User: The target is a bacterial VRR-NUC domain-containing protein.

Target sequence: MTQEAFFHDWLVSHLQVRLARDYKEIKANIGEDRKHEFNKHYPDLILANQGMVLAIMEVETEESTTAEQAGRWKELAGLGAKLILMVPNHTRPKVMDLVLQAGLAGKVGVGSYEITIKM

Starting minibinder: QLTFYFELPFNGKTMFFRLSDKITEKEAKEIARSLIDFAKKKGIDVSKAKYSLKYDDGTIVEVNAADQ

A model of the two together, with the target as the first chain:
């Protein structure tokens, strides 16, 4: 398991717990076990209340903040629930550019976290 | 309020990360425990894991995870 995969998977797991204050029903797709489908996709987090999906969340890393991944954001944003991207803080300018280029300005939420790899 | 930092030797490198939001001391301890528990579940050696708390006045406290 890579360091990036560790932080991604931990952060998904941590957000599932932290967001329980706002969402009664949270399902997480951690690692390669894709257990929870939403409209033929497997978002990192499915945030629901009373059986209604209110939002889906994707946790991105420095390596996954790419134009290719923005194509996936476009697909996810079209599924009928709000898409929230959780991205490394230093990538926010790049992510905002990718969001704009994908036509998603004003349509997705963007949150951030900080990761520093010490050599 | 404080800023949380976490440090874990892993795959011959040391990982170091922080959360972007300031948190309480209670939240920091909960995050540290969840990181250590997650690392243990993945079979990662946590004996040298550390976390640091940086307070608004600039004070920094470093804690070895094994001492928790």
């Amino acid at each position: 398991m890579t360091q990036e995969a560790f932080f991604h998977d931990w952060l998904v797991s941590h957000l599932q717990v932290r967001l329980a204050r706002d969402y009664k029903e949270i399902k997480a797709n951690i690692g390669e076990d894709r257990k929870h489908e939403f409209n033929k996709h497997y978002p990192d987090l499915i945030l629901a209340n009373q059986g209604m999906v209110l939002a889906i969340m994707e946790v991105e890393t420095e390596e996954s903040t790419t134009a290719e991944q923005a194509g996936r954001w476009k697909e996810l944003a079209g599924l009928g629930a709000k898409l929230i991207l959780m991205v490394p803080n230093h990538t926010r300018p790049k992510v905002m550019d990718l969001v704009l280029q994908a036509g998603l300005a004003g349509k997705v939420g963007v949150g951030s976290y900080e990761i520093t790899i010490k050599m | 309020q404080l800023t949380f930092y976490f440090e874990l030797p892993f795959n011959g490198k040391t990982m170091f990360f922080r959360l972007s939001d300031k948190i309480t001391e209670k939240e920091a301890k909960e995050i540290a425990r969840s990181l250590i528990d997650f690392a243990k579940k993945k079979g990662i050696d946590v004996s040298k894991a550390k976390y640091s708390l940086k307070y608004d006045d600039g004070t920094i406290v470093e804690v070895n995870a094994a001492d928790q």

Expert: All structures and binding outcomes here are computed predictions, not measurements.

User: What does p.Lys13Ala do? This binder lysine rests against target Met119.

Expert: It is predicted to be tolerated, and the parent stays. Alanine makes no lasting contact, suggesting that the Met119 contact is dispensable.

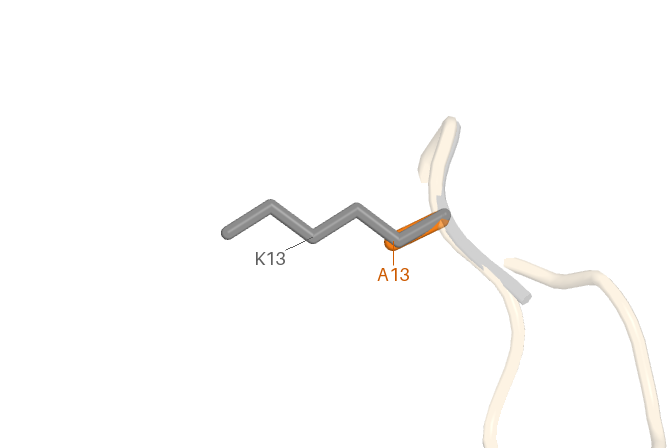
The p.Lys13Ala site, with the old side chain gray and the new orange; target residues, otherwise blue, are too distant to appear. The close-ups each come from a single predicted structure, whose polar contacts are dashed; some don't hold up in repeat predictions, and the text doesn't count them.

User: And p.Met15Leu, where the binder's second strand meets target Gln3, Phe6 and Phe7?

Expert: Predicted affinity rises, making this mutant the parent. Leucine touches target Gln3, Phe6 and Ile115, while binder Phe10 and Lys13 gain contacts. Its compact, branched shape may seat the neighboring residues better.

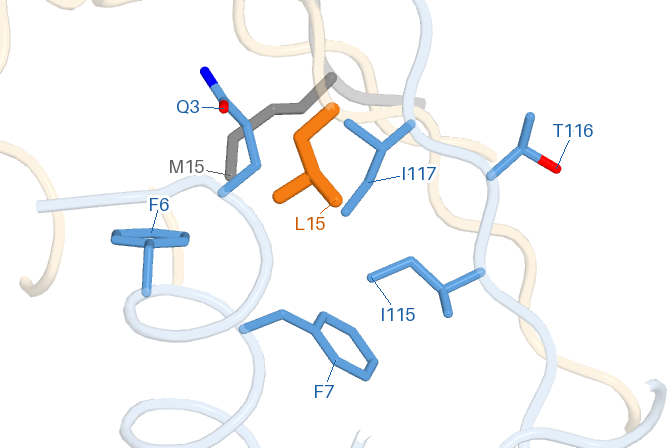
The p.Met15Leu change among target Gln3, Phe6, Phe7 and Ile115.

User: Leu35, in the binder's helix, touches target Trp10. What about p.Leu35Ile?

Expert: Computed binding goes down. Isoleucine reaches both Phe6 and Trp10 of the target, but binder Phe10 and Lys13 lose backbone hydrogen bonds to target Gln3, which may outweigh the gain.

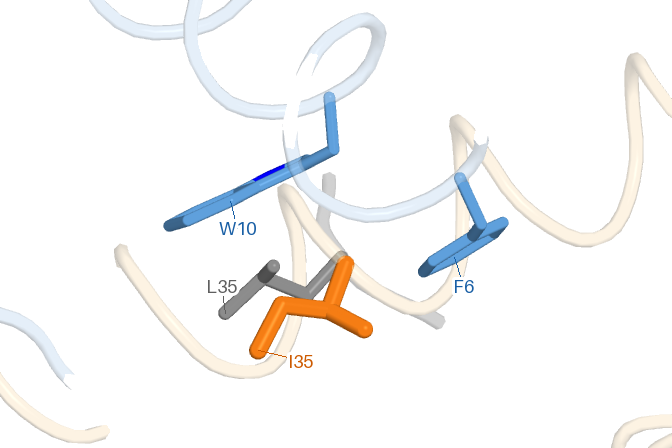
The p.Leu35Ile change beside target Phe6 and Trp10.

User: How about p.Lys13Leu, p.Ile31Val and p.Ala39Asn? On the target, the lysine contacts Gln3 and Met119, the isoleucine Trp10 and His14, and the alanine Phe6.

Expert: The calculation strongly disfavors this mutant and finds no reliable binding arrangement. Polar asparagine may suit the Phe6 ring poorly, though no change is isolated.

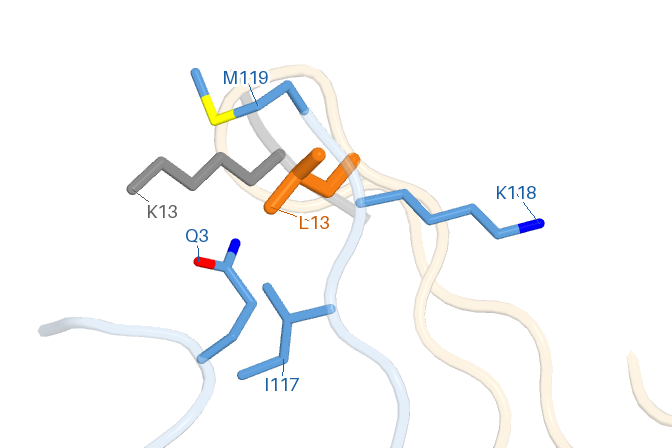
The p.Lys13Leu change overlaid on the parent's pose, near target Gln3 and Met119.

User: Consider p.Leu8Phe with p.Phe10Tyr. Both original residues touch target Phe6, and the phenylalanine also meets Thr2 and Gln3.

Expert: Predicted affinity falls sharply. Binder Phe8 retains target Phe6, but Tyr10 leaves it and hydrogen-bonds to the target's Met1 backbone. Binder Arg18 also loses its salt bridge to target Glu114. Two larger side chains may crowd this corner.

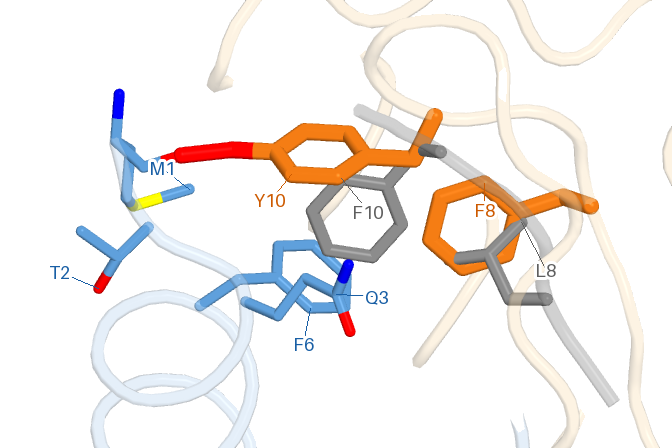
The p.Leu8Phe and p.Phe10Tyr changes with target Met1, Thr2, Gln3 and Phe6.

User: What of p.Phe16Met, p.Leu35Gln and p.Phe38Met? Binder Phe16 contacts target Thr116 and Lys118; the other two share target Trp10, with Phe38 also covering Phe6 and Asp9.

Expert: The combination is predicted to be damaging. Binder Met16 pairs backbones with target Lys118, Gln35 hydrogen-bonds to target Trp10, and Met38 keeps the old partners. However, the binder shifts and loses hydrogen bonds to target Met1 and Gln3, possibly explaining the decline.

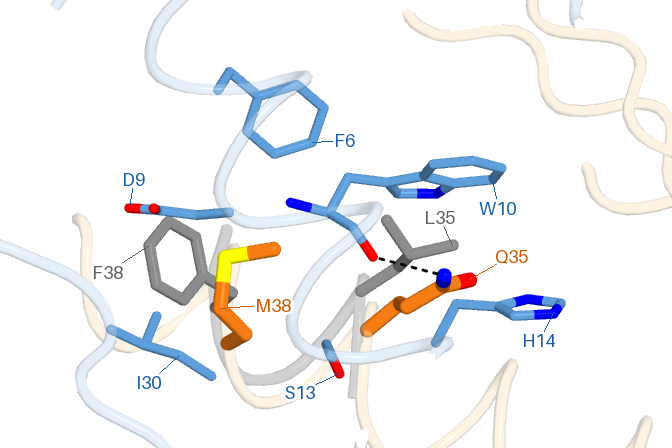
The p.Leu35Gln and p.Phe38Met changes near target Phe6, Asp9 and Trp10.

User: And p.Leu8Lys, p.Phe16Asp and p.Phe38Val? Their original target partners include Phe6, Lys118 and Trp10, respectively.

Expert: Computed binding drops steeply, leaving no trustworthy placement. A charge beside target Phe6 and a smaller cover over Trp10 could both undermine hydrophobic packing.

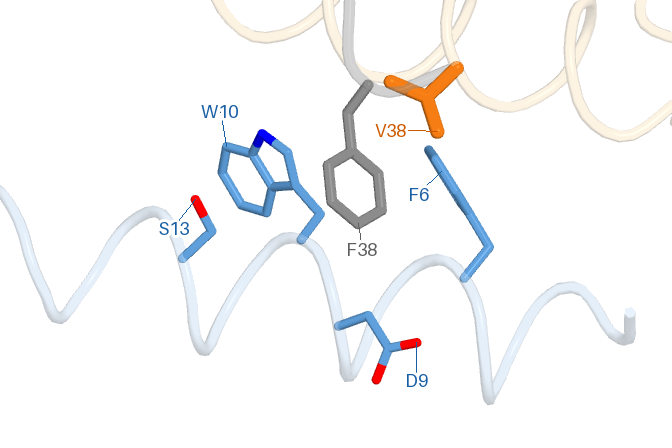
The p.Phe38Val change with target Phe6, Asp9, Trp10 and Ser13.

User: Suppose p.Phe38Val comes with p.Phe10Leu and p.Thr24Asn. Both phenylalanines touch target Phe6, among other residues, while the loop threonine has no regular partner.

Expert: This mutant is heavily disfavored by the calculation. Binder Leu10 and Asn24 make no stable contact, and Val38 keeps target Phe6 and Trp10 but loses Asp9. Removing two rings together may leave too little packing surface.

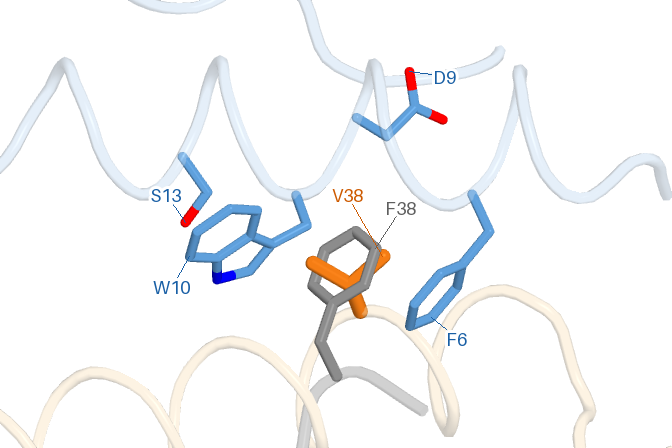
Target Phe6, Asp9, Trp10 and Ser13 around p.Phe38Val.

User: Binder Ser34 hydrogen-bonds to target Trp10, and Lys42 leans on target Met1. What follows from p.Ser34Trp and p.Lys42Leu?

Expert: Predicted affinity falls a long way, and the binder cannot be placed with confidence. Tryptophan removes the serine hydroxyl and may be too bulky, although the lysine change could contribute.

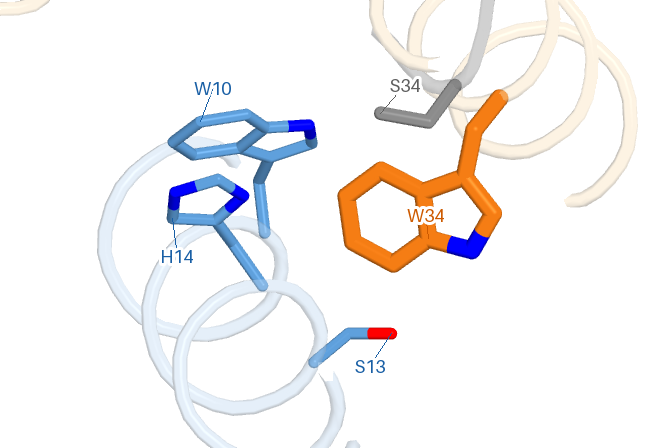
The p.Ser34Trp change near target Trp10, Ser13 and His14.

User: What about p.Asp21Arg? This binder loop residue only grazes target Arg18.

Expert: The calculation disfavors it. The new arginine merely brushes target Glu114, while binder Phe10 and Lys13 lose backbone bonds to target Gln3. The opposite charges form no salt bridge here that might compensate.

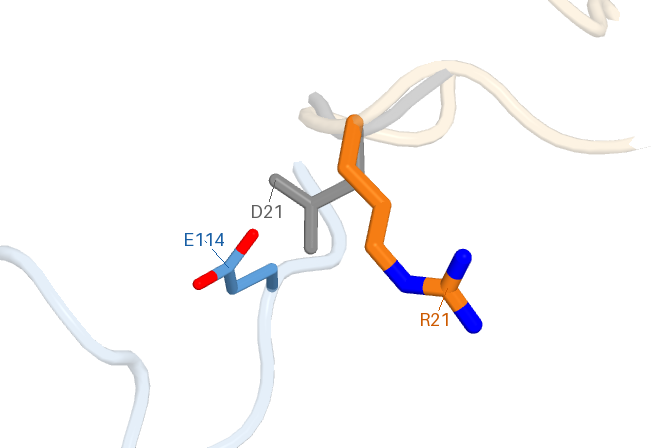
The p.Asp21Arg change beside target Glu114.

User: How do p.Leu15Tyr, p.Leu35Glu and p.Ala39Leu fare? On the target, the first site touches Gln3, Phe6 and Ile115, the second Trp10, and the third Phe6.

Expert: They are predicted to be severely damaging, with no dependable complex. Extra bulk and a carboxylate probably fit this aromatic patch poorly.

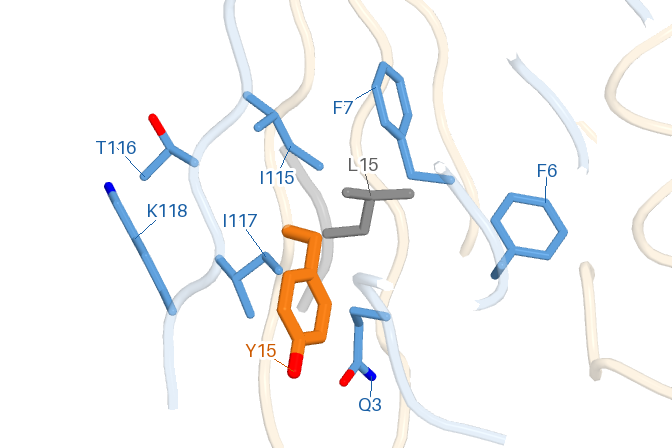
The p.Leu15Tyr change overlaid on the parent's pose, among target Gln3, Phe6, Phe7 and Ile115.

User: Take p.Phe16Tyr, p.Phe17Ile and p.Leu19Thr. Binder Phe16 contacts target Thr116 and Lys118, Phe17 lies against target Phe7 and Trp10, and Leu19 has no consistent partner.

Expert: Computed binding goes up, and this becomes the parent. Tyr16 pairs backbones with target Lys118, Ile17 keeps target Phe7, and Thr19 skims target Glu114 and Ile115. Binder Arg18 loses its salt bridge, but it and Ser20 gain backbone bonds to target Thr116 and Glu114, respectively. Longer strand-like pairing plausibly explains the group's benefit.

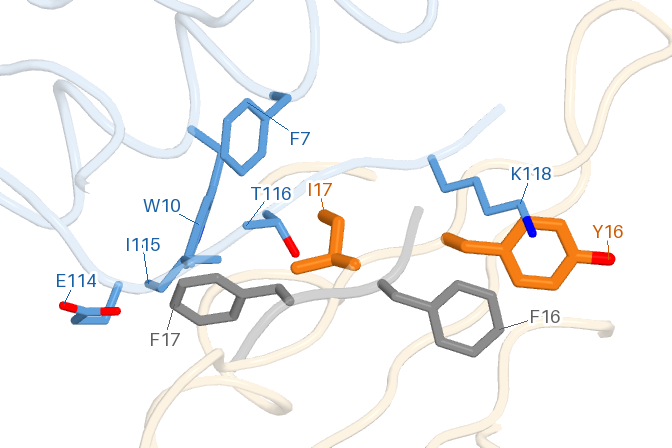
The p.Phe16Tyr and p.Phe17Ile changes with target Phe7, Trp10, Thr116 and Lys118.

User: And p.Asn11Asp, p.Ser20Ala and p.Ala39Tyr? The asparagine and serine hydrogen-bond to the target backbone at Met1 and Glu114; the alanine touches target Phe6.

Expert: Predicted affinity falls greatly. Binder Asp11 loses its bond, while Ala20 keeps its backbone pairing but lacks the hydroxyl bond. Tyr39 touches target Phe6 as binder Leu8 and Leu15 lose it, suggesting that the large ring displaces them.

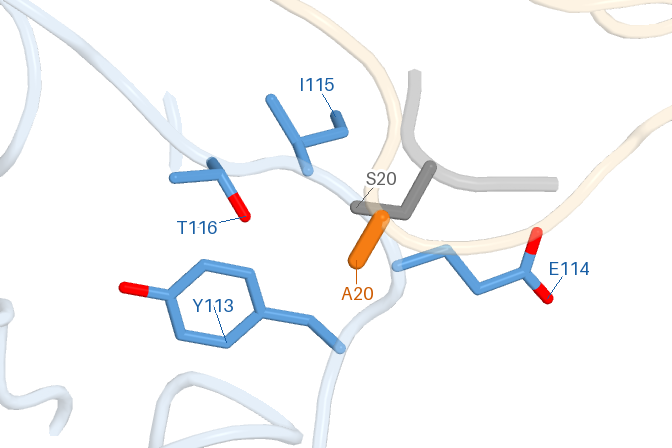
The p.Ser20Ala change beside target Tyr113 through Thr116.

User: What about p.Lys13Glu with p.Ser20Thr? The lysine now hardly reaches target Gln3, and the serine bonds to target Glu114.

Expert: The pair is predicted to be advantageous and is carried forward. Binder Glu13 remains peripheral. Thr20 preserves the serine's bonds, adds one to the target's Glu114 side chain and touches Thr116. Offering both hydroxyl and methyl may help, though threonine is not tested alone.

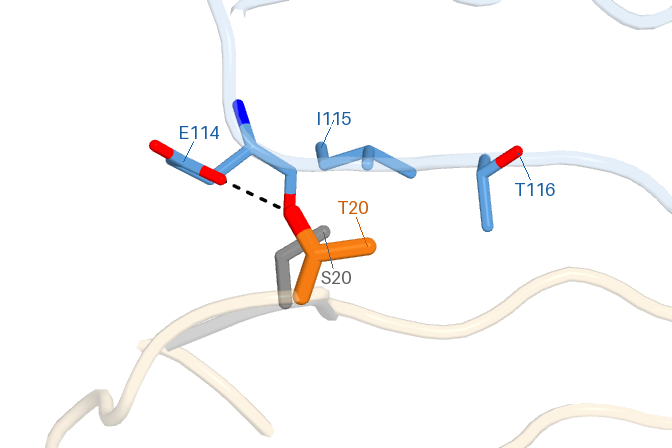
The p.Ser20Thr change beside target Glu114, Ile115 and Thr116.

User: Consider p.Asn11Ser, p.Glu13Arg and p.Leu35Tyr. The originals respectively bond to target Met1, graze Gln3 and touch Trp10.

Expert: Computed binding goes far down. On the target, serine bonds to Gln3, arginine meets Gln3 and Met119, and tyrosine covers Phe6 and Trp10. Yet the binder moves, pulling its Phe10 and Leu15 off target Phe6, perhaps because tyrosine needs too much room.

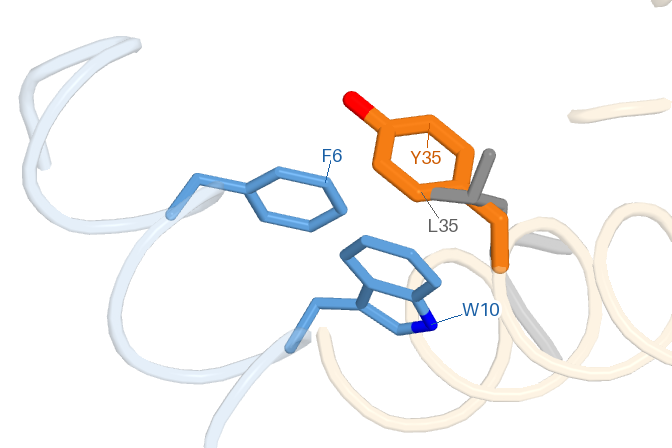
The p.Leu35Tyr change with target Phe6 and Trp10.

User: What happens when p.Phe10Leu, p.Asp21Arg and p.Leu35Ile are combined? The phenylalanine touches target Met1 through Gln3 and Phe6, the aspartate sits against like-charged target Glu114, and the leucine meets target Trp10.

Expert: The calculation favors this mutant, which becomes the parent. Binder Leu10 keeps target Gln3 and Phe6, Arg21 forms a salt bridge with target Glu114, and Ile35 spans target Phe6 and Trp10. All three appear in earlier disfavored mutants, two of them alone, so context seems to matter. The extended backbone pairing may now position arginine to replace repulsion with attraction.

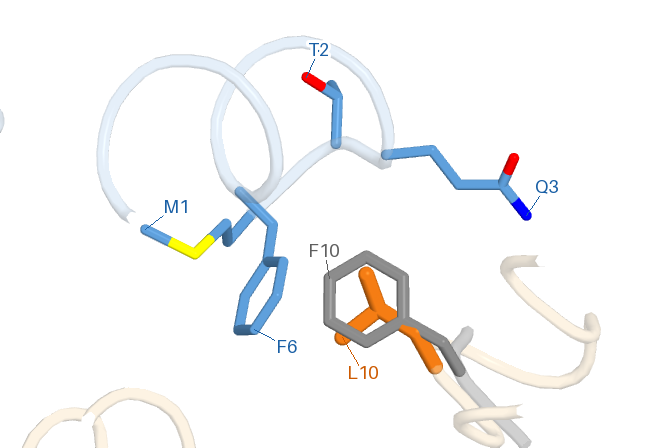
The p.Phe10Leu change near target Met1, Thr2, Gln3 and Phe6.

User: How about p.Asn11His, p.Ser34Val and p.Lys42Arg? The asparagine and lysine contact target Met1, and the serine hydrogen-bonds to target Trp10 and His14.

Expert: They are predicted to be highly damaging, and no credible pose emerges. Valine cannot supply the serine's side-chain bonds, one possible cause among the three changes.

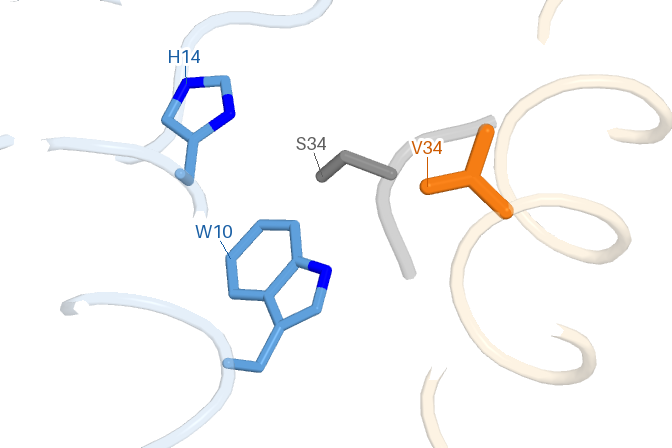
The p.Ser34Val change beside target Trp10 and His14.

User: And p.Arg18Glu, p.Thr19Asn and p.Ala39Leu? On the target, arginine bonds to Thr116 and Lys118, threonine brushes Glu114 and Ile115, and alanine touches Phe6.

Expert: Predicted affinity plunges. Binder Glu18 gains a salt bridge to target Lys118, and Asn19 stays marginal. Leu39 touches target Phe6, but binder Leu8 and Leu10 lose it, again suggesting crowding.

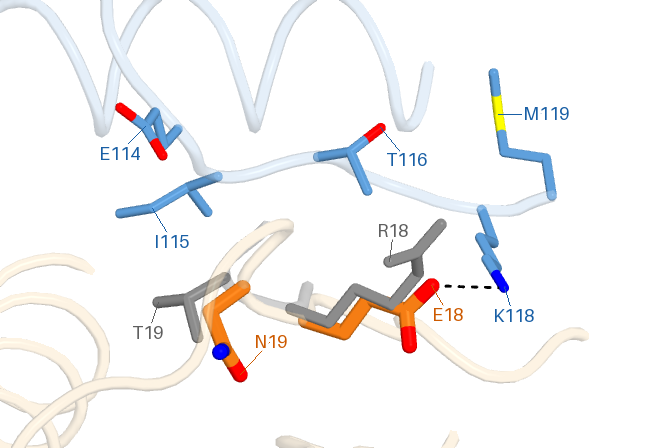
The p.Arg18Glu and p.Thr19Asn changes along target Glu114, Ile115, Thr116 and Lys118.

User: What of p.Leu15Met with p.Thr59Arg? The leucine touches target Gln3, Phe6 and Ile117; the threonine has no persistent contact.

Expert: Computed binding is essentially unchanged, so the parent stays. Methionine keeps the same partners and arginine finds none. Leucine's earlier advantage may depend on its surroundings.

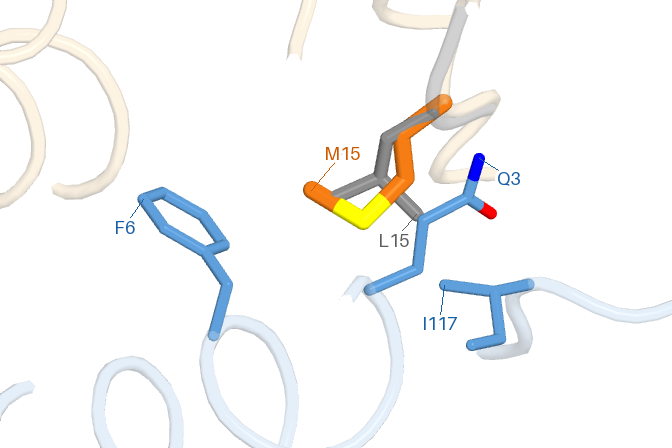
The p.Leu15Met change among target Gln3, Phe6 and Ile117.

User: Which design comes out best, and what does this target want?

Expert: The current parent, predicted to bind far better than the start, carries p.Phe10Leu, p.Lys13Glu, p.Met15Leu, p.Phe16Tyr, p.Phe17Ile, p.Leu19Thr, p.Ser20Thr, p.Asp21Arg and p.Leu35Ile.

Final sequence: QLTFYFELPLNGETLYIRTTRKITEKEAKEIARSIIDFAKKKGIDVSKAKYSLKYDDGTIVEVNAADQ

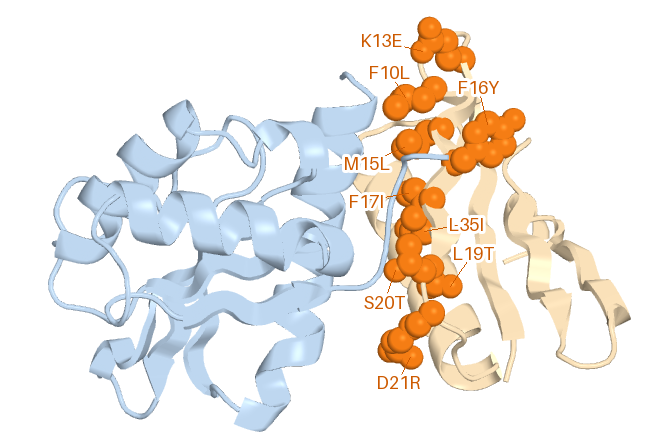
The final complex, with the target pale blue, the binder pale orange and side chains differing from the start as orange spheres.

The predictions favor a close-fitting hydrophobic cover over target Phe6, Phe7 and Trp10, built from binder Leu8, Leu10, Leu15, Ile17, Ile31, Ile35 and aromatic Phe38. At its edges, they favor keeping binder Ser34, a small hydrogen-bonding partner for target Trp10 and His14, and Asn11, which bonds to the target's Met1 backbone.

They also favor backbone pairing along target Glu114 to Lys118, with a hydroxyl at binder position 20 and, once that pairing is established, a positive charge at 21. Binder positions 13 and 59 appear more permissive.

The calculation disfavors mutants that enlarge binder Ala39, replace Ser34 or Phe38, or put polar or bulky residues at 8 or 35, although this evidence comes from combined changes. Across these predictions, a new hydrogen bond or salt bridge seldom makes up for loosened packing around target Phe6.